Interviewer: The starting design is an antibody Fv against a KTSC domain-containing protein from Bacteroidota.

The target sequence: METSPTFEIILSDITMVVTSHIVANDEVFRIEFSDKRPALVVHEALGGNRPFWTSIPQGRQKEAEFFGARIAEYLKNK

The starting design: VH: QVQLQESGPGLVQPSQSLSITCTVSGFSLSDYIVHWVRQSPGKGLEWLGVIYTSGNTRYNAAFISRLSISKDNSKSQVFFKMNSLQTNDTAIYFCVRDSDGGTYFDYWGQGTLVTVSA VL: DVLMTQTPLSLPVSLGDQASISCRSSQTLLDLDGNNSLEWYLQKPGQSPKLLIYKASNRASGVPDRFSGSGSGTDFTLKISRVEAADLGVYYCFQRLQYPLTFGGGTKLEIK

The predicted pose of the binder on its target:
């Protein structure tokens, strides 16, 4: 629906190129990686305890937790 | 080797609660997420919910009012609790490991049959 | 919820025949990267389901090449080129793109 900004997050050994999308009323983030690993789609889900990051489709949980946190930090400081 | 094994009560009366323990070996619950799936004659395979490495959970909306999943990483156990059982909750209940990076269910427990009968 | 519809419900075959099983989803299973979030599982009698195919067309480790998955978007097919006795059981398709994660109703492959 809506155009969303593309931004970069530079980590010590990789760069993330992040694009925001709206899917089924949820904001999701698609990440392309400078190290050529497969692109990753993450979103912040609401769990029983607190919000947490997970992948869409389900299956790349550790990456979603790590890179999602970097997205959250970027957005908070922007 | 990776194993998951469910242990449950077998027989439950209507309106009672169900508790199942999934004991895992060959991997750490701090590294992998675990799903719960059940199989019944009326509904086939149904996804019930998931517990993430952080301990956060997500539930199928049809069950969210009566389902609780928790875990103890140090004991290698995942706990499944469902309240207010009825006869249509009779099913085989599975705990299932999600692959990390592979995007599929790579290991299933053997399943435990739970019968809800007066 | 994404409804997963399998046909047929029961598929009687002779050994050595080709079998073809259909799975349709009520919504596209194509993710943002162009991958189809569709899996096939086989449950043999008395056993837990086991993975056959992931991302619509990729065979899991140890799965014979007589199993092939195809399709995209909302229409998917599992083919078994030469059915063996070890292939008997119930086949399920499964989607993990949207919550709740959902299974198809199953297709029972049986020898007539």
């Amino acid at each position: 629906m809506e155009t969303s900004p593309t931004f970069e997050i530079i980590l010590s050994d990789i760069t993330m190129v992040v694009t925001s999308h709206i899917v089924a009323n949820d904001e999701v983030f698609r990440i392309e990686f400078s190290d050529k690993r497969p692109a990753l789609v993450v979103h912040e889900a609401l769990g029983g305890n607190r919000p947490f990051w997970t992948s869409i489709p389900q299956g790349r949980q550790k990456e979603a937790e790590f890179f999602g946190a970097r997205i959250a930090e970027y957005l908070k400081n922007k | 080797q990776v194993q998951l094994q469910e242990s449950g009560p077998g027989l439950v009366q209507p309106s009672q609660s169900l508790s199942i323990t999934c004991t895992v070996s060959g991997f750490s619950l701090s590294d992998y997420i675990v799903h719960w799936v059940r199989q019944s004659p009326g509904k086939g395979l149904e996804w019930l919910g998931v517990i993430y490495t952080s301990g956060n959970t997500r539930y199928n909306a049809a069950f969210i009012s009566r389902l609780s999943i928790s875990k103890d990483n140090s004991k290698s156990q995942v706990f499944f609790k469902m309240n207010s059982l009825q006869t249509n909750d009779t099913a085989i209940y599975f705990c299932v490991r999600d692959s990390d990076g592979g995007t599929y269910f790579d290991y299933w427990g053997q399943g435990t049959l739970v019968t809800v009968s007066a | 919820d994404v409804l997963m519809t399998q046909t047929p419900l029961s598929l009687p075959v002779s050994l050595g025949d080709q079998a073809s099983i259909s799975c349709r989803s009520s919504q596209t299973l194509l993710d943002l990267d162009g991958n189809n979030s569709l899996e096939w599982y086989l449950q043999k009698p008395g056993q837990s389901p086991k993975l056959l195919i992931y991302k619509a067309s990729n065979r899991a480790s140890g799965v014979p090449d007589r199993f092939s998955g195809s399709g995209s978007g909302t229409d998917f097919t599992l083919k078994i080129s030469r059915v063996e006795a070890a292939d008997l059981g119930v086949y399920y398709c499964f989607q993990r793109l949207q919550y709740p994660l959902t299974f198809g109703g199953g297709t029972k492959l049986e020898i007539k």

Numbering each chain sequentially, how does the antibody sit?

Designer: Every structure and binding effect here is a computational prediction, with nothing measured in a laboratory. Both chains converge on the target's P57–G59 loop: VL D31, S37, R96 and L97 surround P57, VH Y52 and VL R96 and Y99 hydrogen-bond to Q58, and CDR-H3 meets G59. VH also covers target F52, T54 and the helix bearing Q61, K62 and E65, while VL reaches the strand residues H21, R30 and V41.

Interviewer: VH N56 lies against target F52 and hydrogen-bonds to the R50 backbone. Does N56H favour or disfavour binding?

Designer: It is predicted to disfavour binding. No reliable pose emerges, but the bulkier ring may not reproduce the small amide's hydrogen-bond geometry.

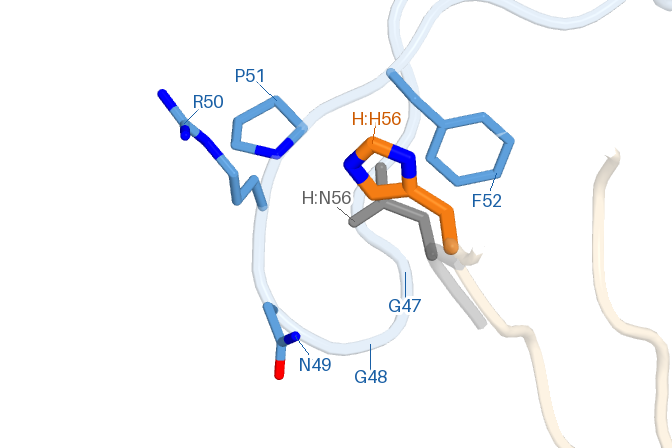
VH N56H, with the old side chain gray, the new one orange, and target residues including R50 and F52 blue. Here and below, any dashes link polar atoms that lie close in one sampled model; a bond that most other predictions lack is treated as absent in the text.

Interviewer: Is VH N56L, at the same contact, deleterious to binding?

Designer: Yes, strongly so in the prediction, and its placement is uncertain. Leucine is near asparagine's size but has no side-chain hydrogen-bonding group, which suggests that polarity matters here.

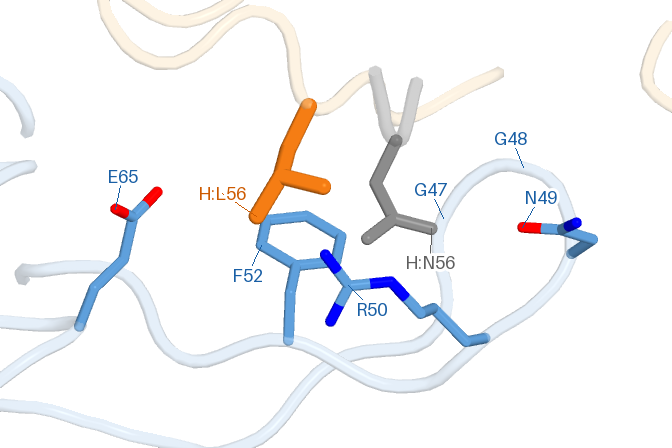
VH N56L near target R50, F52 and E65.

Interviewer: VH D31 forms a salt bridge with target K62, VH D98 grazes Q58 and G59, and VH G101 bonds backbone to backbone with G59. How would you characterise D31G, D98L and G101T together?

Designer: Very unfavourable: predicted binding suffers badly, with no dependable pose. Losing the salt bridge or restricting the glycine's backbone could contribute, but the mutations cannot be separated.

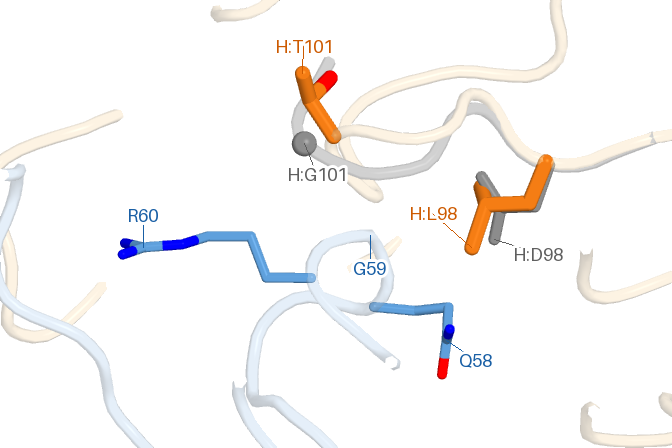
VH G101T and D98L laid onto the parent's pose beside target Q58, G59 and R60.

Interviewer: VH R58 only brushes target H43, A45 and T54. Does R58Y favour binding?

Designer: On this parent sequence, it disfavours predicted binding. The tyrosine cannot be placed with confidence, so the contacts offer no explanation.

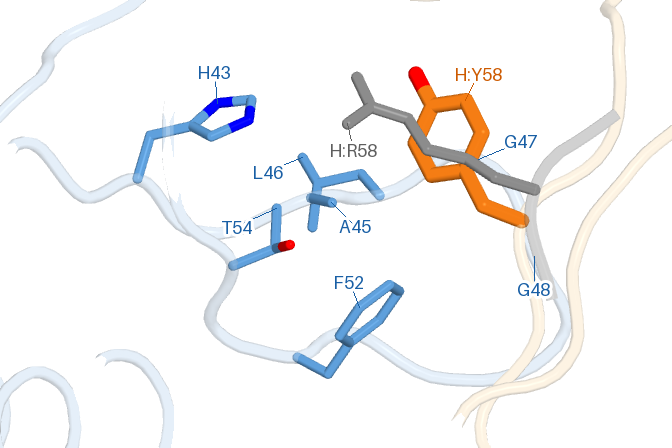
VH R58Y near target A45, G47, F52 and T54.

Interviewer: VH D31R reverses the charge paired with target K62. Is that deleterious?

Designer: Yes, it is computed to be highly deleterious. The pose is unresolved, but an attraction to the lysine probably becomes a repulsion.

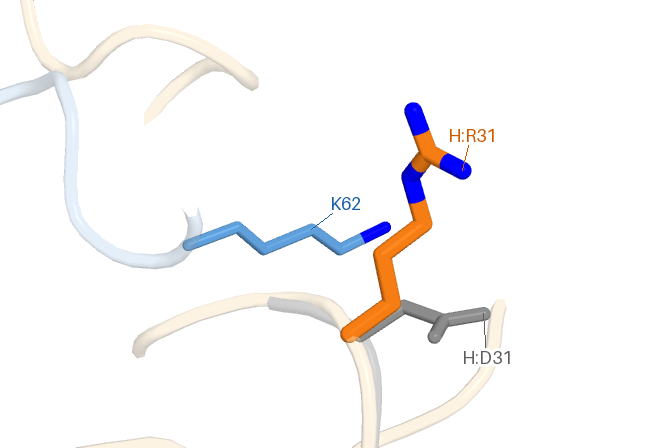
VH D31R laid onto the parent's pose beside target K62.

Interviewer: What is the effect of VH D98N, where the aspartate lightly touches target Q58 and G59?

Designer: Unfavourable: modelled binding falls sharply, and no trustworthy pose remains. The amide keeps the shape and removes the charge, but such faint contacts don't explain so large a loss.

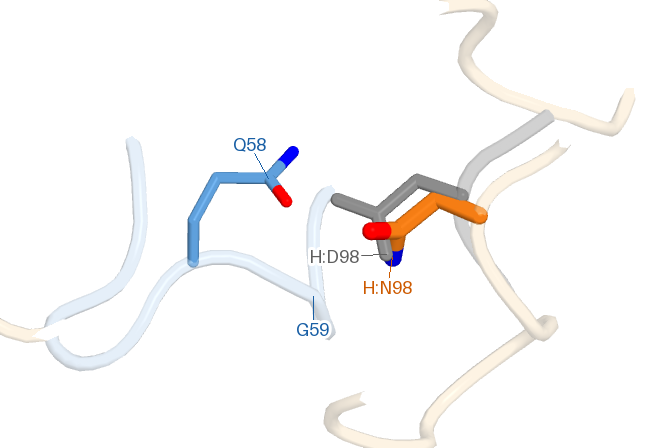
VH D98N beside target Q58 and G59.

Interviewer: A candidate combines VH S54Y, VH G101N and VL L32Y. The serine grazes target E65, the glycine bonds to G59, and the leucine rests on H21 and V41. Is binding favoured or disfavoured?

Designer: Strongly disfavoured, by prediction, with the arrangement left uncertain. All three side chains grow, so crowding is plausible, though none can be singled out.

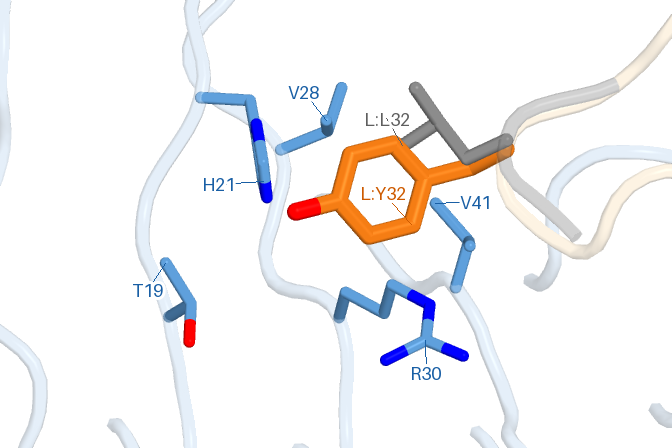
VL L32Y laid onto the parent's pose among target H21, R30 and V41.

Interviewer: VH G102 just reaches target G59. Is G102Q deleterious?

Designer: Yes, binding is expected to weaken. There is no firm pose, but CDR-H3 may need glycine's small size or flexibility to lie alongside the target loop.

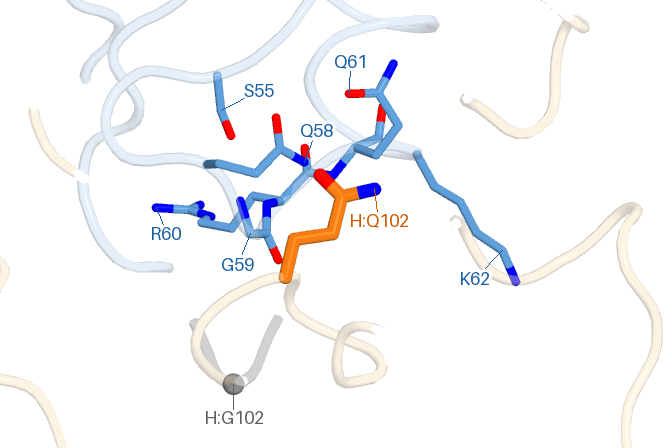
VH G102Q laid onto the parent's pose near target G59, R60 and Q61.

Interviewer: Characterise VH I33D, V34I and R58Y together. I33 sits against target Q58 and Q61, V34 makes no steady contact, and R58 skims H43, A45 and T54.

Designer: Favourable: predicted binding improves, and this candidate replaces the starting design as the parent sequence. VH Y58 now lies on target G47 and F52, VH D33 grazes Q58, G59 and Q61, and VH I34 has no steady contact either. VH S54 and N56 gain hydrogen bonds to target E65, and VH G102 a backbone bond to G59. In exchange, VH D31 stops packing against K62, VH Y52 loses its bond to Q58, and VH T53 its bond to E65.

Since R58Y alone fared worse, its effect seems to depend on the accompanying mutations, which may shift how the loops settle.

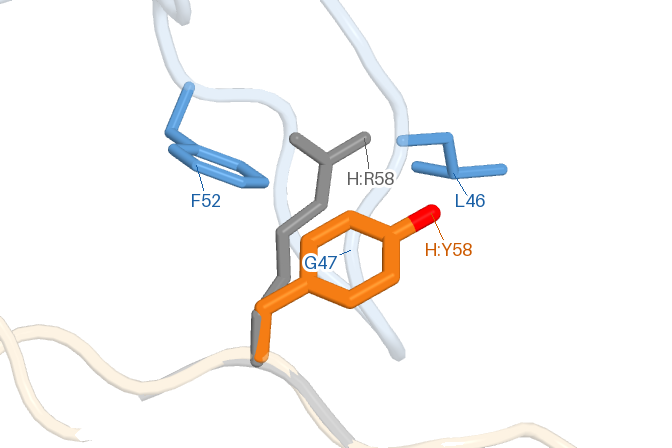
VH R58Y, with the old binder laid onto the new pose, beside target L46, G47 and F52.

Interviewer: In this parent, VH Y52 contacts target F52 and Q61, VH G102 bonds to G59, and VL L101 touches Q58. Do VH Y52M, VH G102K and VL L101M together favour binding?

Designer: They heavily disfavour it in the prediction, leaving no convincing pose. Losing the aromatic ring or the glycine could be responsible, but each mutation's share is unknown.

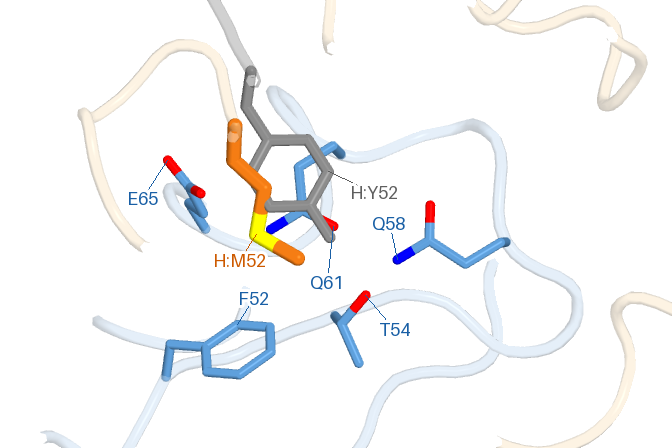
VH Y52M near target F52, Q58 and Q61.

Interviewer: VL L32 nestles against target H21, R30 and V41. Is L32I deleterious?

Designer: Yes, severely, as modelled, and the binding geometry is unclear. Isoleucine is similarly hydrophobic but branches nearer the backbone, so this position probably depends on shape.

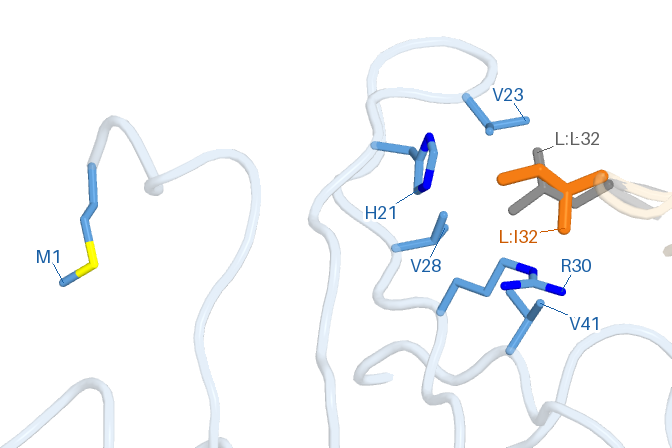
VL L32I among target H21, V23, R30 and V41.

Interviewer: VH S30 has only a glancing contact with target K62. What does S30K do?

Designer: It is neutral: predicted binding is about the same, and the parent sequence stays. The lysine still only grazes K62, while VH I64 gains contact with target G48 and VL L32 loses contact with R30. The position is probably too peripheral to matter much.

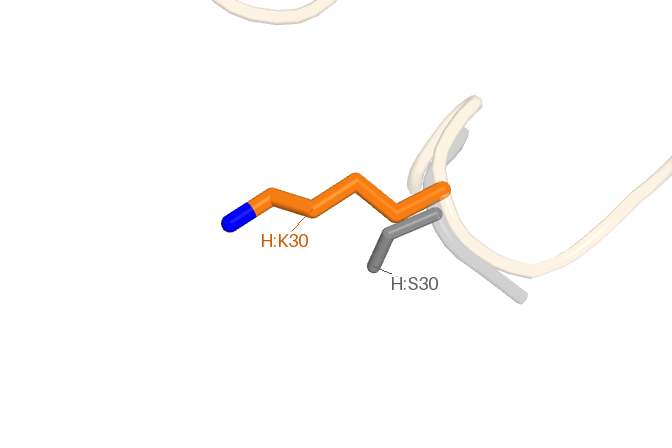
VH S30K, with no target residue close enough to be drawn.

Interviewer: VH D98 now hydrogen-bonds to target Q58. Does D98F favour or disfavour binding?

Designer: It favours predicted binding and joins the parent sequence. The ring packs against target Q58 and G59. VH D31 gains a salt bridge and VH S30 a backbone hydrogen bond to target K62, and VH Y52 recovers its bond to Q58. VH G102 loses its bond to G59, and VL R96 loses a bond to Q58.

A broad, flat ring may cover this loop well enough to repay the loss of aspartate, as asparagine could not, although that candidate had a different parent.

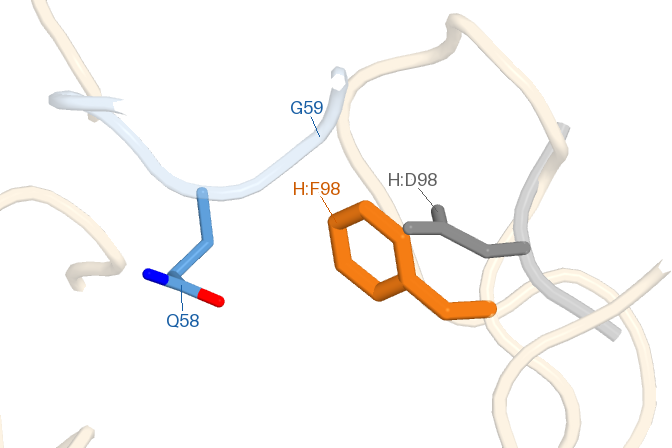
VH D98F beside target Q58 and G59.

Interviewer: VH T53 leans on target K62. Is T53Y deleterious?

Designer: No, it is predicted to be advantageous, and it is carried forward. The tyrosine spans target Q61, K62 and E65 and hydrogen-bonds to E65. A ring with a polar tip likely suits these long helix side chains, outweighing the lost bonds from VH S30 to K62 and from VL Y99 to T54.

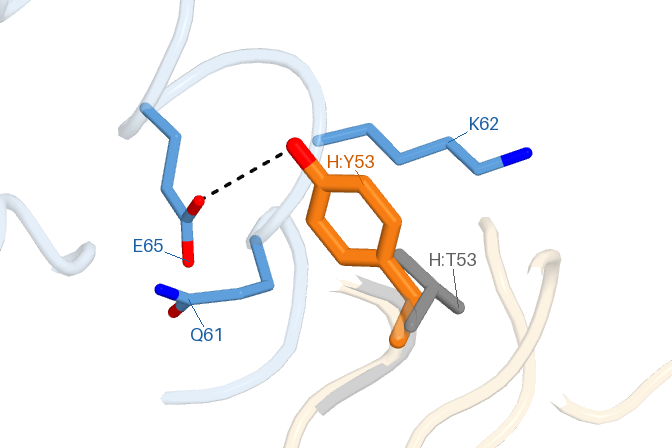
VH T53Y beside target Q61, K62 and E65.

Interviewer: VH D33 touches target Q61, VH Y53 covers that helix, and VH Y58 lies across A45, L46, G47 and F52. Characterise D33I, Y53T and Y58R together.

Designer: Very unfavourable: computed binding drops steeply, without a settled pose. Restoring these starting residues removes two aromatic surfaces at once, a plausible cause, though this candidate isolates neither.

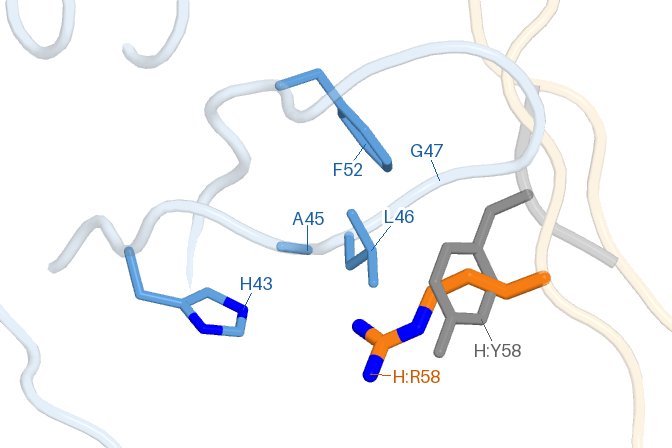
VH Y58R near target H43, A45, L46, G47 and F52.

Interviewer: VH S54 hydrogen-bonds to target E65. Does S54R favour binding?

Designer: It greatly disfavours modelled binding. Arginine does form a salt bridge with E65, but VH N56 loses both its bond to E65 and its contact with target F52, and VH Y58 leaves target L46. The long side chain apparently gains its charge pair at its neighbours' expense.

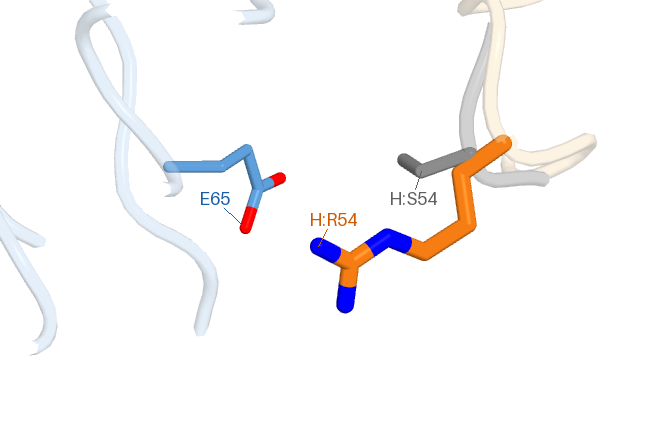
VH S54R beside target E65.

Interviewer: VH S99 scarcely contacts target G59. Is S99G deleterious?

Designer: No, it is predicted to be neutral, and the parent sequence is kept. Glycine touches G59 just as lightly, so the serine's hydroxyl probably adds little.

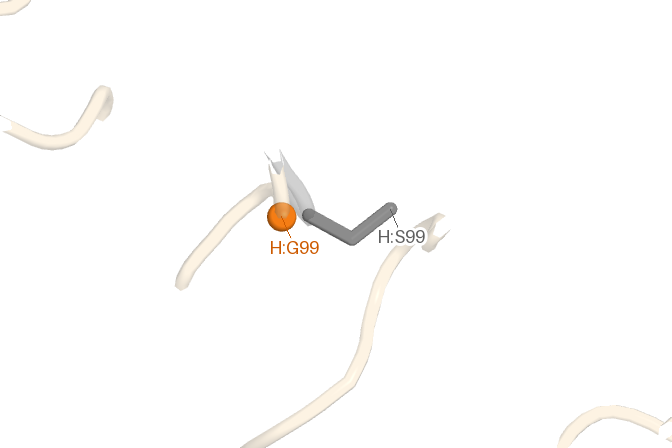
VH S99G, with no target residue near enough to be shown.

Interviewer: What is the effect of VH Y58R alone, replacing the ring on target A45, L46, G47 and F52?

Designer: Unfavourable: predicted binding suffers. Arginine keeps only the F52 contact, and VL Y99 loses its packing on target T54 and Q58 and its bond to Q58. In this background, the tyrosine seems both to cover its own patch and to steady a light-chain contact.

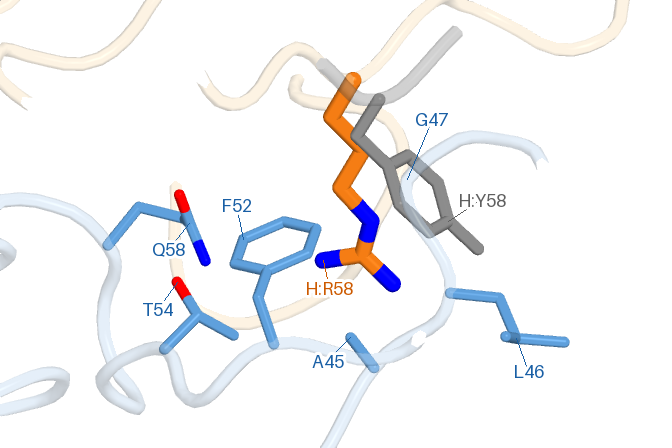
VH Y58R near target A45, L46, G47, F52, T54 and Q58.

Interviewer: Which design comes out best overall?

Designer: The one carrying VH I33D, V34I, T53Y, R58Y and D98F, with VL unchanged. It is predicted to bind far better than the starting design, and its interface is modelled with confidence.

Its sequence: VH: QVQLQESGPGLVQPSQSLSITCTVSGFSLSDYDIHWVRQSPGKGLEWLGVIYYSGNTYYNAAFISRLSISKDNSKSQVFFKMNSLQTNDTAIYFCVRFSDGGTYFDYWGQGTLVTVSA VL: DVLMTQTPLSLPVSLGDQASISCRSSQTLLDLDGNNSLEWYLQKPGQSPKLLIYKASNRASGVPDRFSGSGSGTDFTLKISRVEAADLGVYYCFQRLQYPLTFGGGTKLEIK

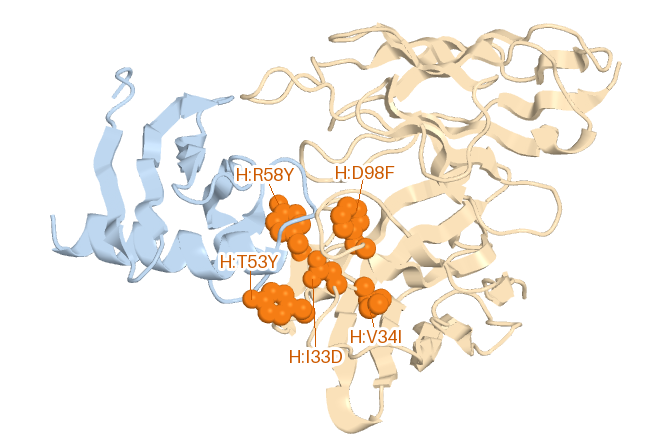
The whole final complex, with the target pale blue, the binder pale orange, and side chains that differ from the start as orange spheres.

Interviewer: So what does this target want from a binder?

Designer: The predictions favour aromatic cover from VH: Y52 on target F52 and Q61, Y53 along the helix, F98 on G59, and Y58 over A45 to G47 and F52, that last ring helping only in designs that also carry VH D33 and I34. They favour small polar side chains at VH S54 and N56 to bond with target E65, and an acid at VH D31 opposite K62. In VL, D33 pairs with target R30, L32 fits against H21 and V41, and S37, R96, L97 and Y99 hold the stretch from T54 to Q58.

They argue against a positive charge at VH 31, arginine at VH 54, histidine or leucine at VH 56, asparagine at VH 98 and isoleucine at VL 32. The glycines at VH 101 and 102 also look worth keeping, though G101 changed only alongside other mutations. A new contact appears to help only when it fits with its neighbours, so each mutation is best judged in the sequence that will carry it.